Target, a staphylococcal IrrE N-terminal-like domain-containing protein: MNIEGKVNNLVNELTENDIEFSVDGISSYLGIFVMYNEHISCYLEYRNHSFIYIKKDDPRKMWEDFTHELGHYLLHDTDQRTTNNMMNYKQENEANKFSLLFRMPQQIIESYELFSEQDLMTFFNEMRSAARQRLTLLYNHYCATSSVS

Starting design, a 63-residue minibinder: MSLIEELEDLDSDGLIEIIEYLLDEFIAKYEEGDEEEEEKLSFFAAEAIKFYLKHNKSHIKLR

Structure prediction before any mutation:
């Protein structure tokens, strides 16, 4: 299942269970420890526990960091001690893509007809650069699925 | 004595040992409900993780 599919499945699951789309709502539902700190955002697993460290910052940045690390929780089951730099780069790109898609989910964009940069920025509290990138991915998806039969 | 100063000289194996120790203690204190000790242990673990992850790594799976 691709990253889009994994995002859509999680969004559907959270919606069906009436889970608030927030750090606290999601982490409580998934059983993830969230640790606010002054230094670093990261994801780790230890003794069957999942931890997301979030560097204290403004709320938008912390939400972006949380969803990036949530991407690692869902997508990546490799020990970084045994991976190479090329694999780590790929996993970071995948977590970035997960974060962008999860912060602005396709189902919500379509349901509220949020098809401009300003719509995304206002509804999701996102910066213009993120909204622009999201629309590019969304329109590429539409083009790929609207190929002539 | 600052934990930061001690961490600067550790290699990756030493840093992993420290992280594992601190997370074991965190889990124990979480189960006891000792929120003050939880916060201290989380702070020190973040320091060790920062030194370990200084090159492009953003996640770890430990035993």

The site centres on target strands carrying Phe33, Met35, Leu44, Tyr46, Phe51 and Tyr53, with His39 and Arg47 in neighbouring loops. The binder lays its second and third helices across this largely nonpolar surface, and its tail runs along target Tyr43 and Glu45 toward His72 and Gln91. All structures and outcomes here are computed, with no experiment behind them. Every swap is in the binder.

Step 1 swaps lysine 50 to glutamate, isoleucine 60 to asparagine and lysine 61 to glutamate, and ranks about level with the start, which stays the running best. Glu50 adds a hydrogen bond to target His39, but the pose shifts and positions 60 and 61 let go, including the backbone pairing with target Tyr43 and Glu45. Gain and loss may cancel.

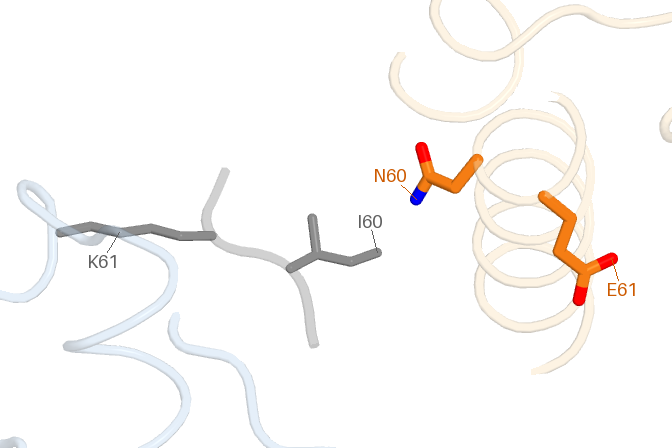
Isoleucine 60 to asparagine and lysine 61 to glutamate, with no target residue near enough to draw; close-ups show old side chains gray, new ones orange and target residues blue. Each close-up shows one of several predicted models, with close polar atoms joined by dashes; the discussion ignores those that don't recur across predictions.

Step 2, glutamate 20 to lysine with arginine 63 to asparagine, ranks higher and becomes the running best. Position 20 still rests on target Tyr46, though its backbone hydrogen bond goes, and position 63 only grazes the target before and after. Removing a positive charge near target Arg47 might help, but neither swap is tested alone.

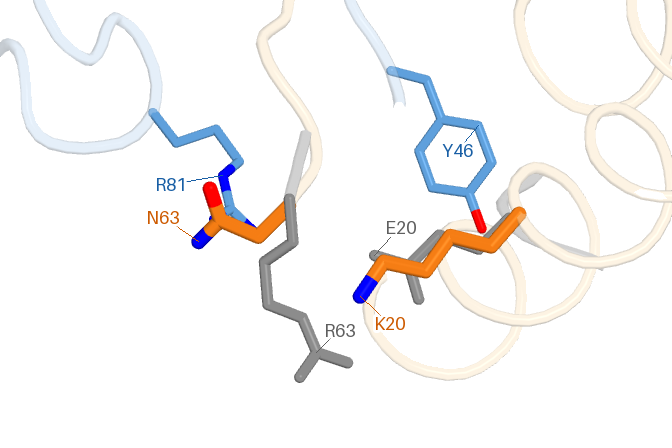
Glutamate 20 to lysine and arginine 63 to asparagine, with target Tyr46 and Arg81.

Step 3 changes lysine 20 to glutamate, leucine 23 to proline and leucine 62 to alanine, giving a far poorer predicted binder with no reliable placement. Leu23 had nestled against target Leu44, Tyr46 and Phe51, and Leu62 against Tyr46. Proline disrupts helices and alanine has little reach, so both are suspects.

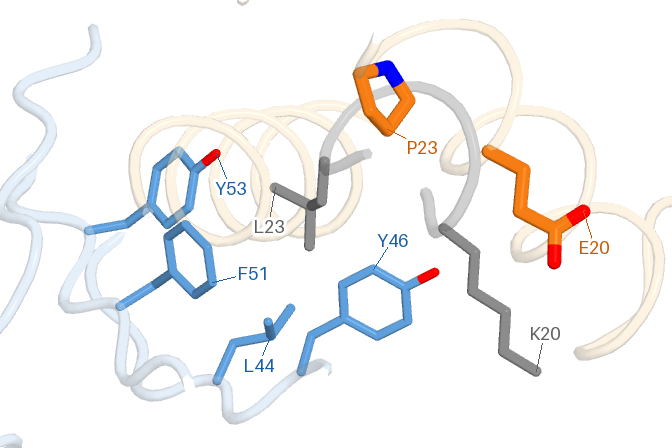
Lysine 20 to glutamate and leucine 23 to proline, overlaid on the earlier pose, with target Leu44, Tyr46, Phe51 and Tyr53.

In step 4, isoleucine 27 to serine, glutamate 47 to leucine and lysine 57 to arginine together rank far lower. The complex cannot be modelled with confidence. Serine is a small, polar substitute for a residue lying against target His49 and Phe51, and leucine cannot make Glu47's side-chain hydrogen bond to target His39. Lys57 was only at the fringe.

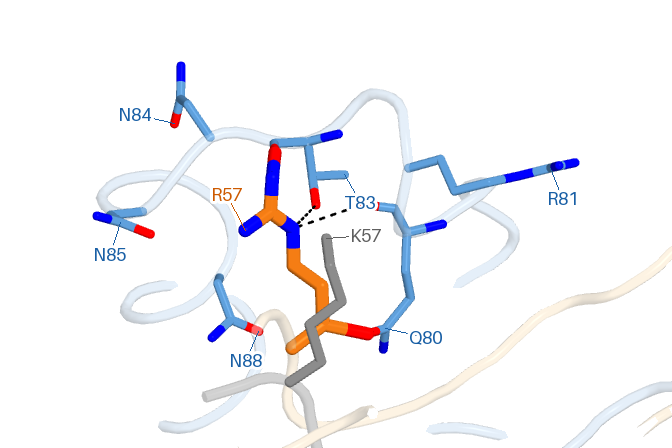
Lysine 57 to arginine, with target Gln80, Arg81, Thr83 and Asn88.

Step 5 takes serine 42 to leucine, histidine 59 to arginine and lysine 61 to arginine; the set is predicted to stabilize the complex and is carried forward. Where serine touched only target Met35, Leu42 also reaches Phe51 and bonds to Tyr53 through its backbone. Arg59 hydrogen-bonds to target His72 but gives up histidine's other contacts, and position 61 loses its hold, including a salt bridge to target Glu45. Better nonpolar coverage at 42 is a plausible, unproven explanation.

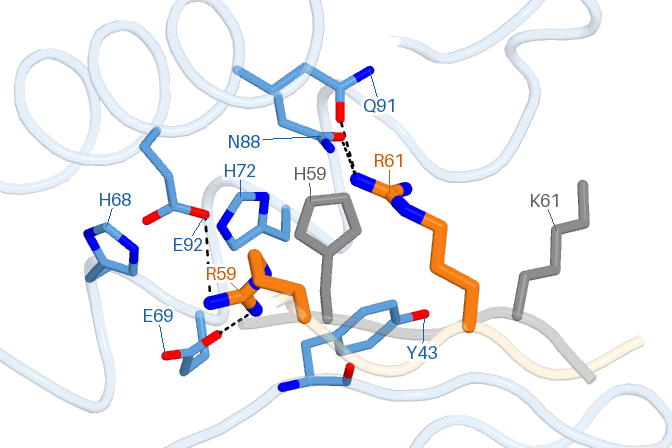
Histidine 59 to arginine and lysine 61 to arginine, with target Tyr43, His72, Gln91 and Glu92.

Step 6, alanine 28 to glutamate, makes a better predicted binder and the new running best. Neither residue in this second-helix position keeps in touch with the target, so the contacts do not explain the gain.

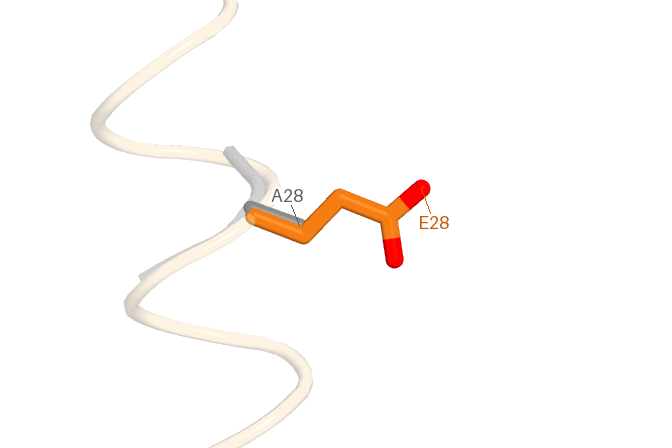
Alanine 28 to glutamate, with no target residue within drawing range.

Step 7 trims isoleucine 27 to valine and ranks lower. Isoleucine lies against target Arg47 and His49, whereas valine, one carbon shorter, keeps only His49. The extra reach seems to matter.

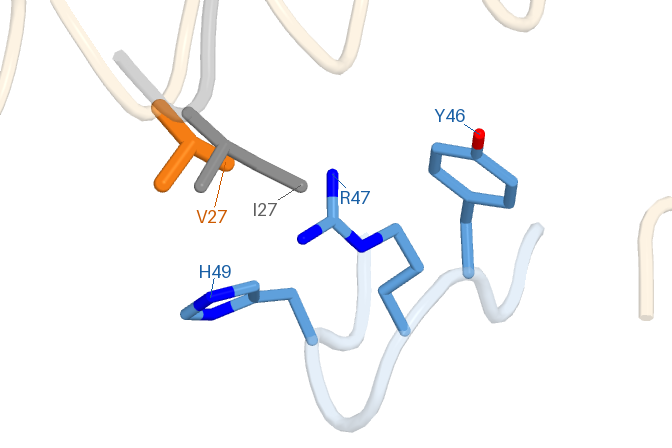
Isoleucine 27 to valine, with target Tyr46, Arg47 and His49.

With step 8, lysine 50 to tyrosine, the ranking hardly moves, and lysine stays. Both side chains lean on target His39, so the ring apparently adds little over lysine's long carbon chain.

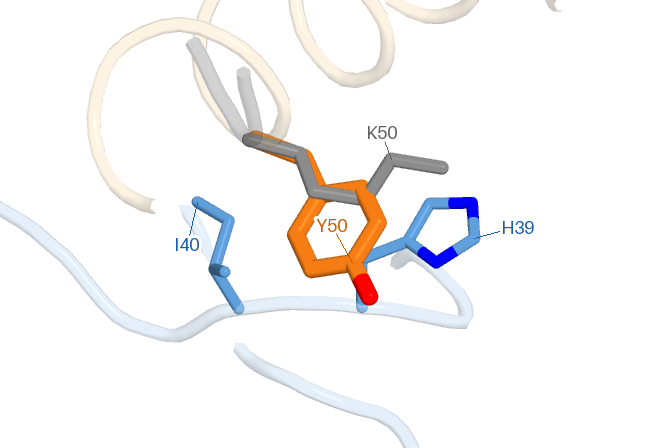
Lysine 50 to tyrosine, with target His39 and Ile40.

Step 9 combines tyrosine 30 to histidine, alanine 46 to glutamine and lysine 57 to phenylalanine, and is predicted to destabilize the complex severely. His30 still meets target Phe33, Gln46 still meets target Asn37 and Tyr53, and position 57 stays clear. The binder's Glu47 does lose its packing against target His39. Glutamine may crowd a tight spot, but these modest contact changes leave the size of the drop unexplained.

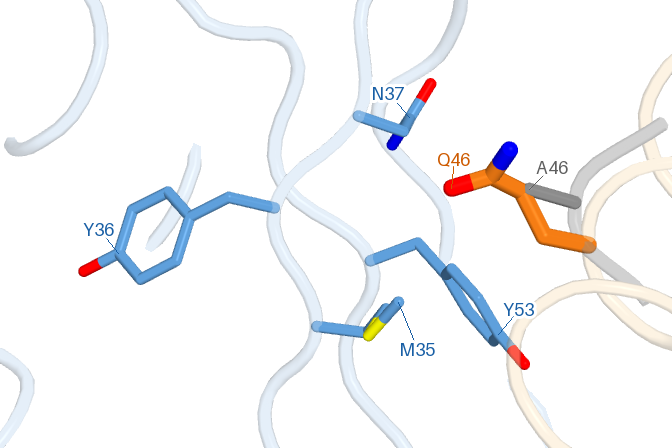
Alanine 46 to glutamine, with target Met35, Asn37 and Tyr53.

Step 10, isoleucine 49 to alanine, ranks far lower and leaves no dependable pose. Ile49 projects from the third helix onto target Ile40, Leu44 and Tyr53. Alanine suits a helix well, so the likely cause is lost nonpolar bulk. As a lone swap, this is strong evidence for an anchor.

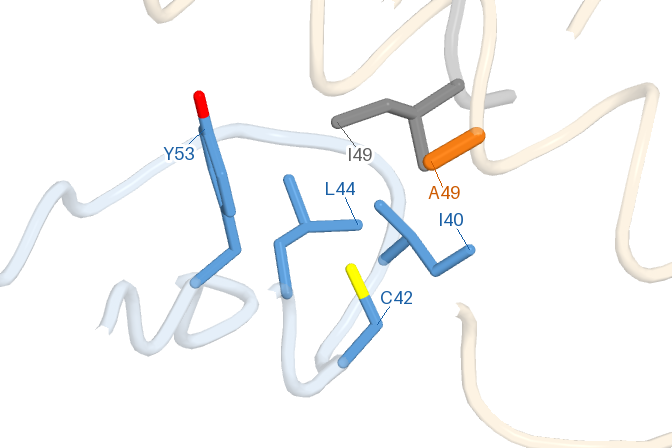
Isoleucine 49 to alanine, with target Ile40, Cys42, Leu44 and Tyr53.

Step 11 pairs lysine 20 to leucine with glutamate 47 to serine, and the result is a much poorer predicted binder. Its position on the target becomes uncertain. Lys20 had rested on target Tyr46, and serine is probably too short to replace Glu47 at target His39. Either swap could be responsible.

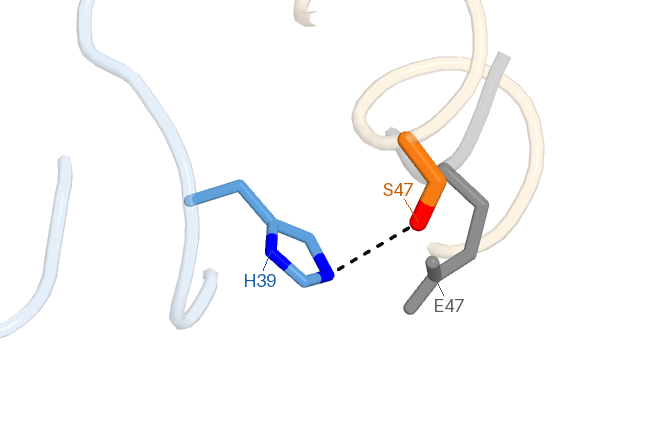
Glutamate 47 to serine, with target His39.

For step 12, isoleucine 27 to leucine, tyrosine 30 to threonine and glutamate 47 to isoleucine, the ranking falls sharply. Leu27 trades target Arg47 for Phe33, Thr30 no longer reaches Phe33, and Ile47 touches target His39 without the hydrogen bond. The binder's Leu42 also slips off target Phe51. With both helices affected, the damage may be cumulative.

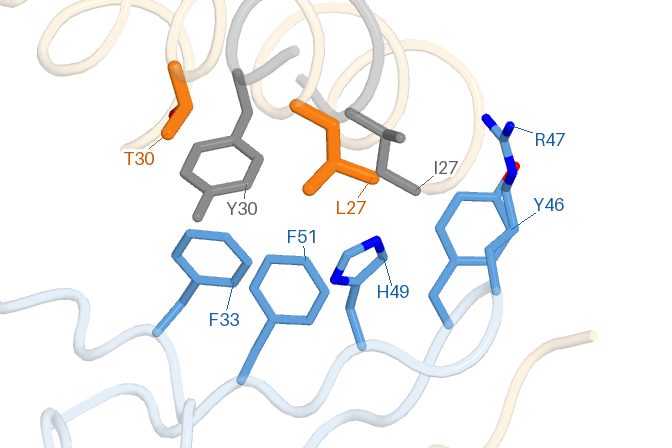
Isoleucine 27 to leucine and tyrosine 30 to threonine, with target Phe33, Arg47, His49 and Phe51.

Step 13 turns leucine 23 to isoleucine, a poorer predicted binder. Both touch target Tyr46 and Phe51, so the partners alone do not explain it. Isoleucine branches closer to the backbone, which may fit these rings or the helix less comfortably.

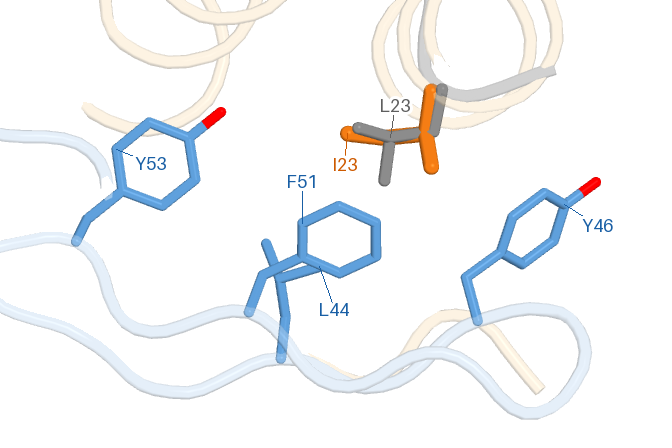
Leucine 23 to isoleucine, with target Leu44, Tyr46, Phe51 and Tyr53.

Step 14 brings aspartate 24 to serine, arginine 59 to tyrosine and leucine 62 to phenylalanine, and ranks far below the running best. The tail actually engages more: Tyr59 adds target Tyr43, His76, Thr78 and Gln80, and Phe62 pairs its backbone with target Glu45. Ser24 hydrogen-bonds to target Tyr46 and Arg47 but loses aspartate's packing on the former and salt bridge to the latter. That loss may outweigh the tail's gains.

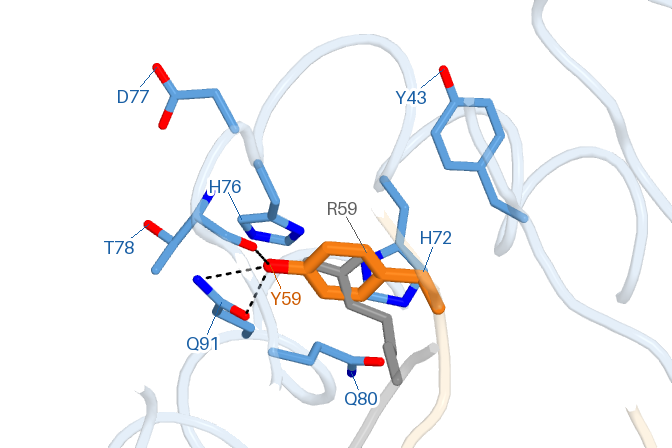
Arginine 59 to tyrosine, with target Tyr43, His72, His76, Gln80 and Gln91.

Step 15, leucine 23 to phenylalanine, phenylalanine 26 to valine and serine 58 to arginine, is predicted to destabilize the complex. Phe23 spreads to target Leu44 and Tyr53, and Arg58 engages target Thr83 and Asn88. Val26, however, leaves target Phe33 and only brushes Phe51. Added bulk at 23 apparently cannot replace the ring at 26, and may itself fit poorly.

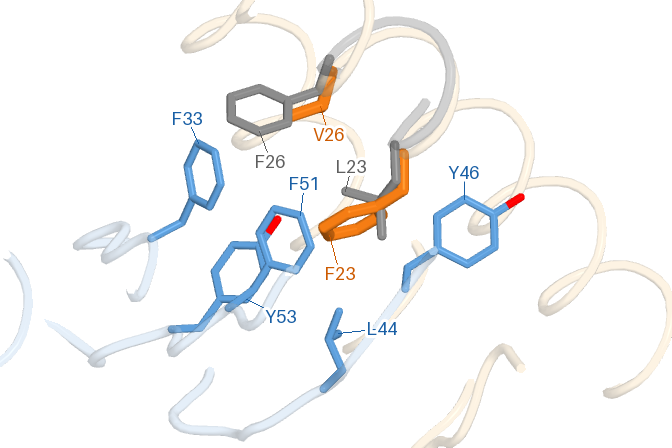
Leucine 23 to phenylalanine and phenylalanine 26 to valine, with target Phe33, Leu44, Tyr46, Phe51 and Tyr53.

Step 16 joins lysine 50 to tyrosine with serine 58 to histidine, roughly tying the running best without replacing it. Tyr50 keeps the contact with target His39, and His58 merely skims target Thr83 and Asn88, much as serine skimmed Asn88.

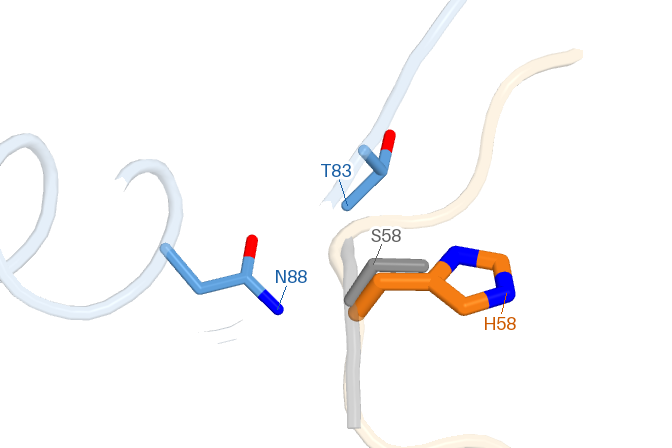
Serine 58 to histidine, with target Thr83 and Asn88.

Step 17 tries serine 58 to histidine alone and also ranks about the same, so serine stays. Histidine now settles against target Thr83, but this peripheral contact seems worth little.

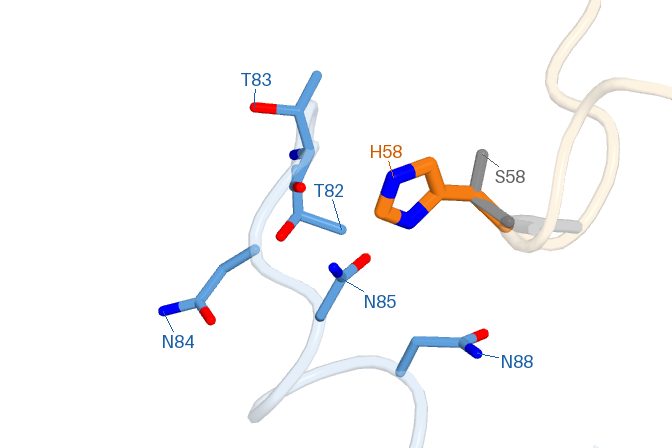
Serine 58 to histidine, with target Thr82, Thr83, Asn84, Asn85 and Asn88.

Step 18, phenylalanine 44 to asparagine with alanine 46 to glycine, ranks higher and is kept. Position 44 has no lasting target contact either way. Gly46 exchanges alanine's packing on target Asn37 and Tyr53 for a backbone hydrogen bond to Tyr53. Meanwhile the binder's Lys50 gains target Ile40, its Leu62 gains target Leu44, and its Glu47 leaves target His39. Dropping the methyl may let the helix sit closer, consistent with crowding by glutamine in step 9, though the two swaps are not separated.

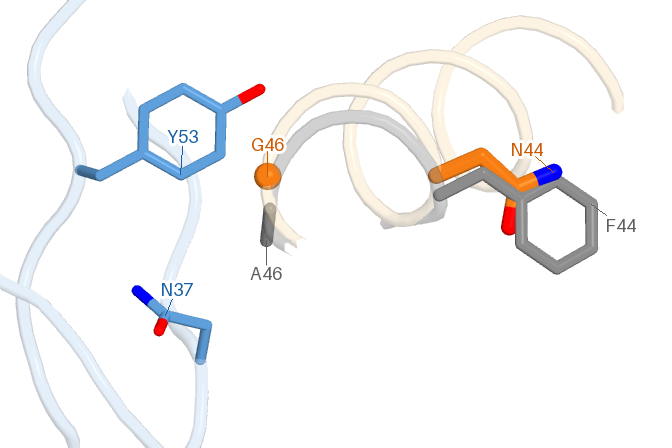
Phenylalanine 44 to asparagine and alanine 46 to glycine, with target Asn37 and Tyr53.

The best design overall carries the swaps from steps 2, 5, 6 and 18, ranks far higher than the start and has a confidently predicted interface: MSLIEELEDLDSDGLIEIIKYLLDEFIEKYEEGDEEEEEKLLFNAGEAIKFYLKHNKSRIRLN

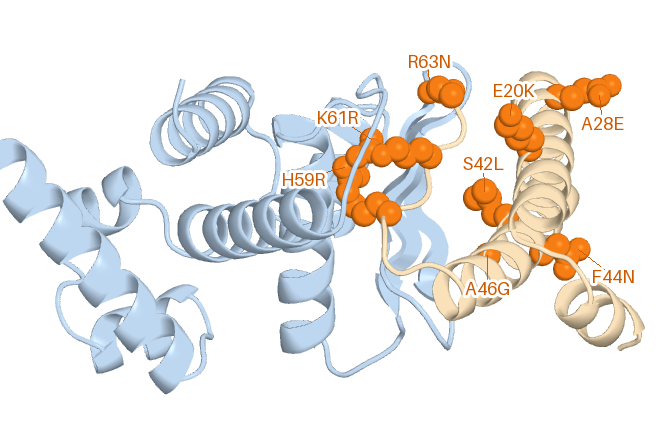
The final complex, with the target pale blue, the binder pale orange and side chains that differ from the start as orange spheres.

The predictions favor a binder that covers this target's strands with well-fitted nonpolar side chains. Single swaps give the firmest evidence: keep Ile49 against target Ile40, Leu44 and Tyr53, Leu23 against target Tyr46 and Phe51, and Ile27 against target Arg47 and His49. Glu28 is also favored, for reasons the interface does not show.

Combined swaps more tentatively support aromatic rings at binder positions 26 and 30 near target Phe33, leucine at 42 over target Met35 and Phe51, a tiny residue at 46 beside target Tyr53, and aspartate at 24 for the salt bridge to target Arg47. Glu47 is unresolved: every variant replacing it ranks far lower, but each carries other swaps, and the final design does without its contact.

Binder positions 50 and 58 look tolerant. Avoid shrinking the nonpolar anchors, putting proline in a contact helix, or trading helix contacts for extra ones in the tail, which does not pay off in these predictions.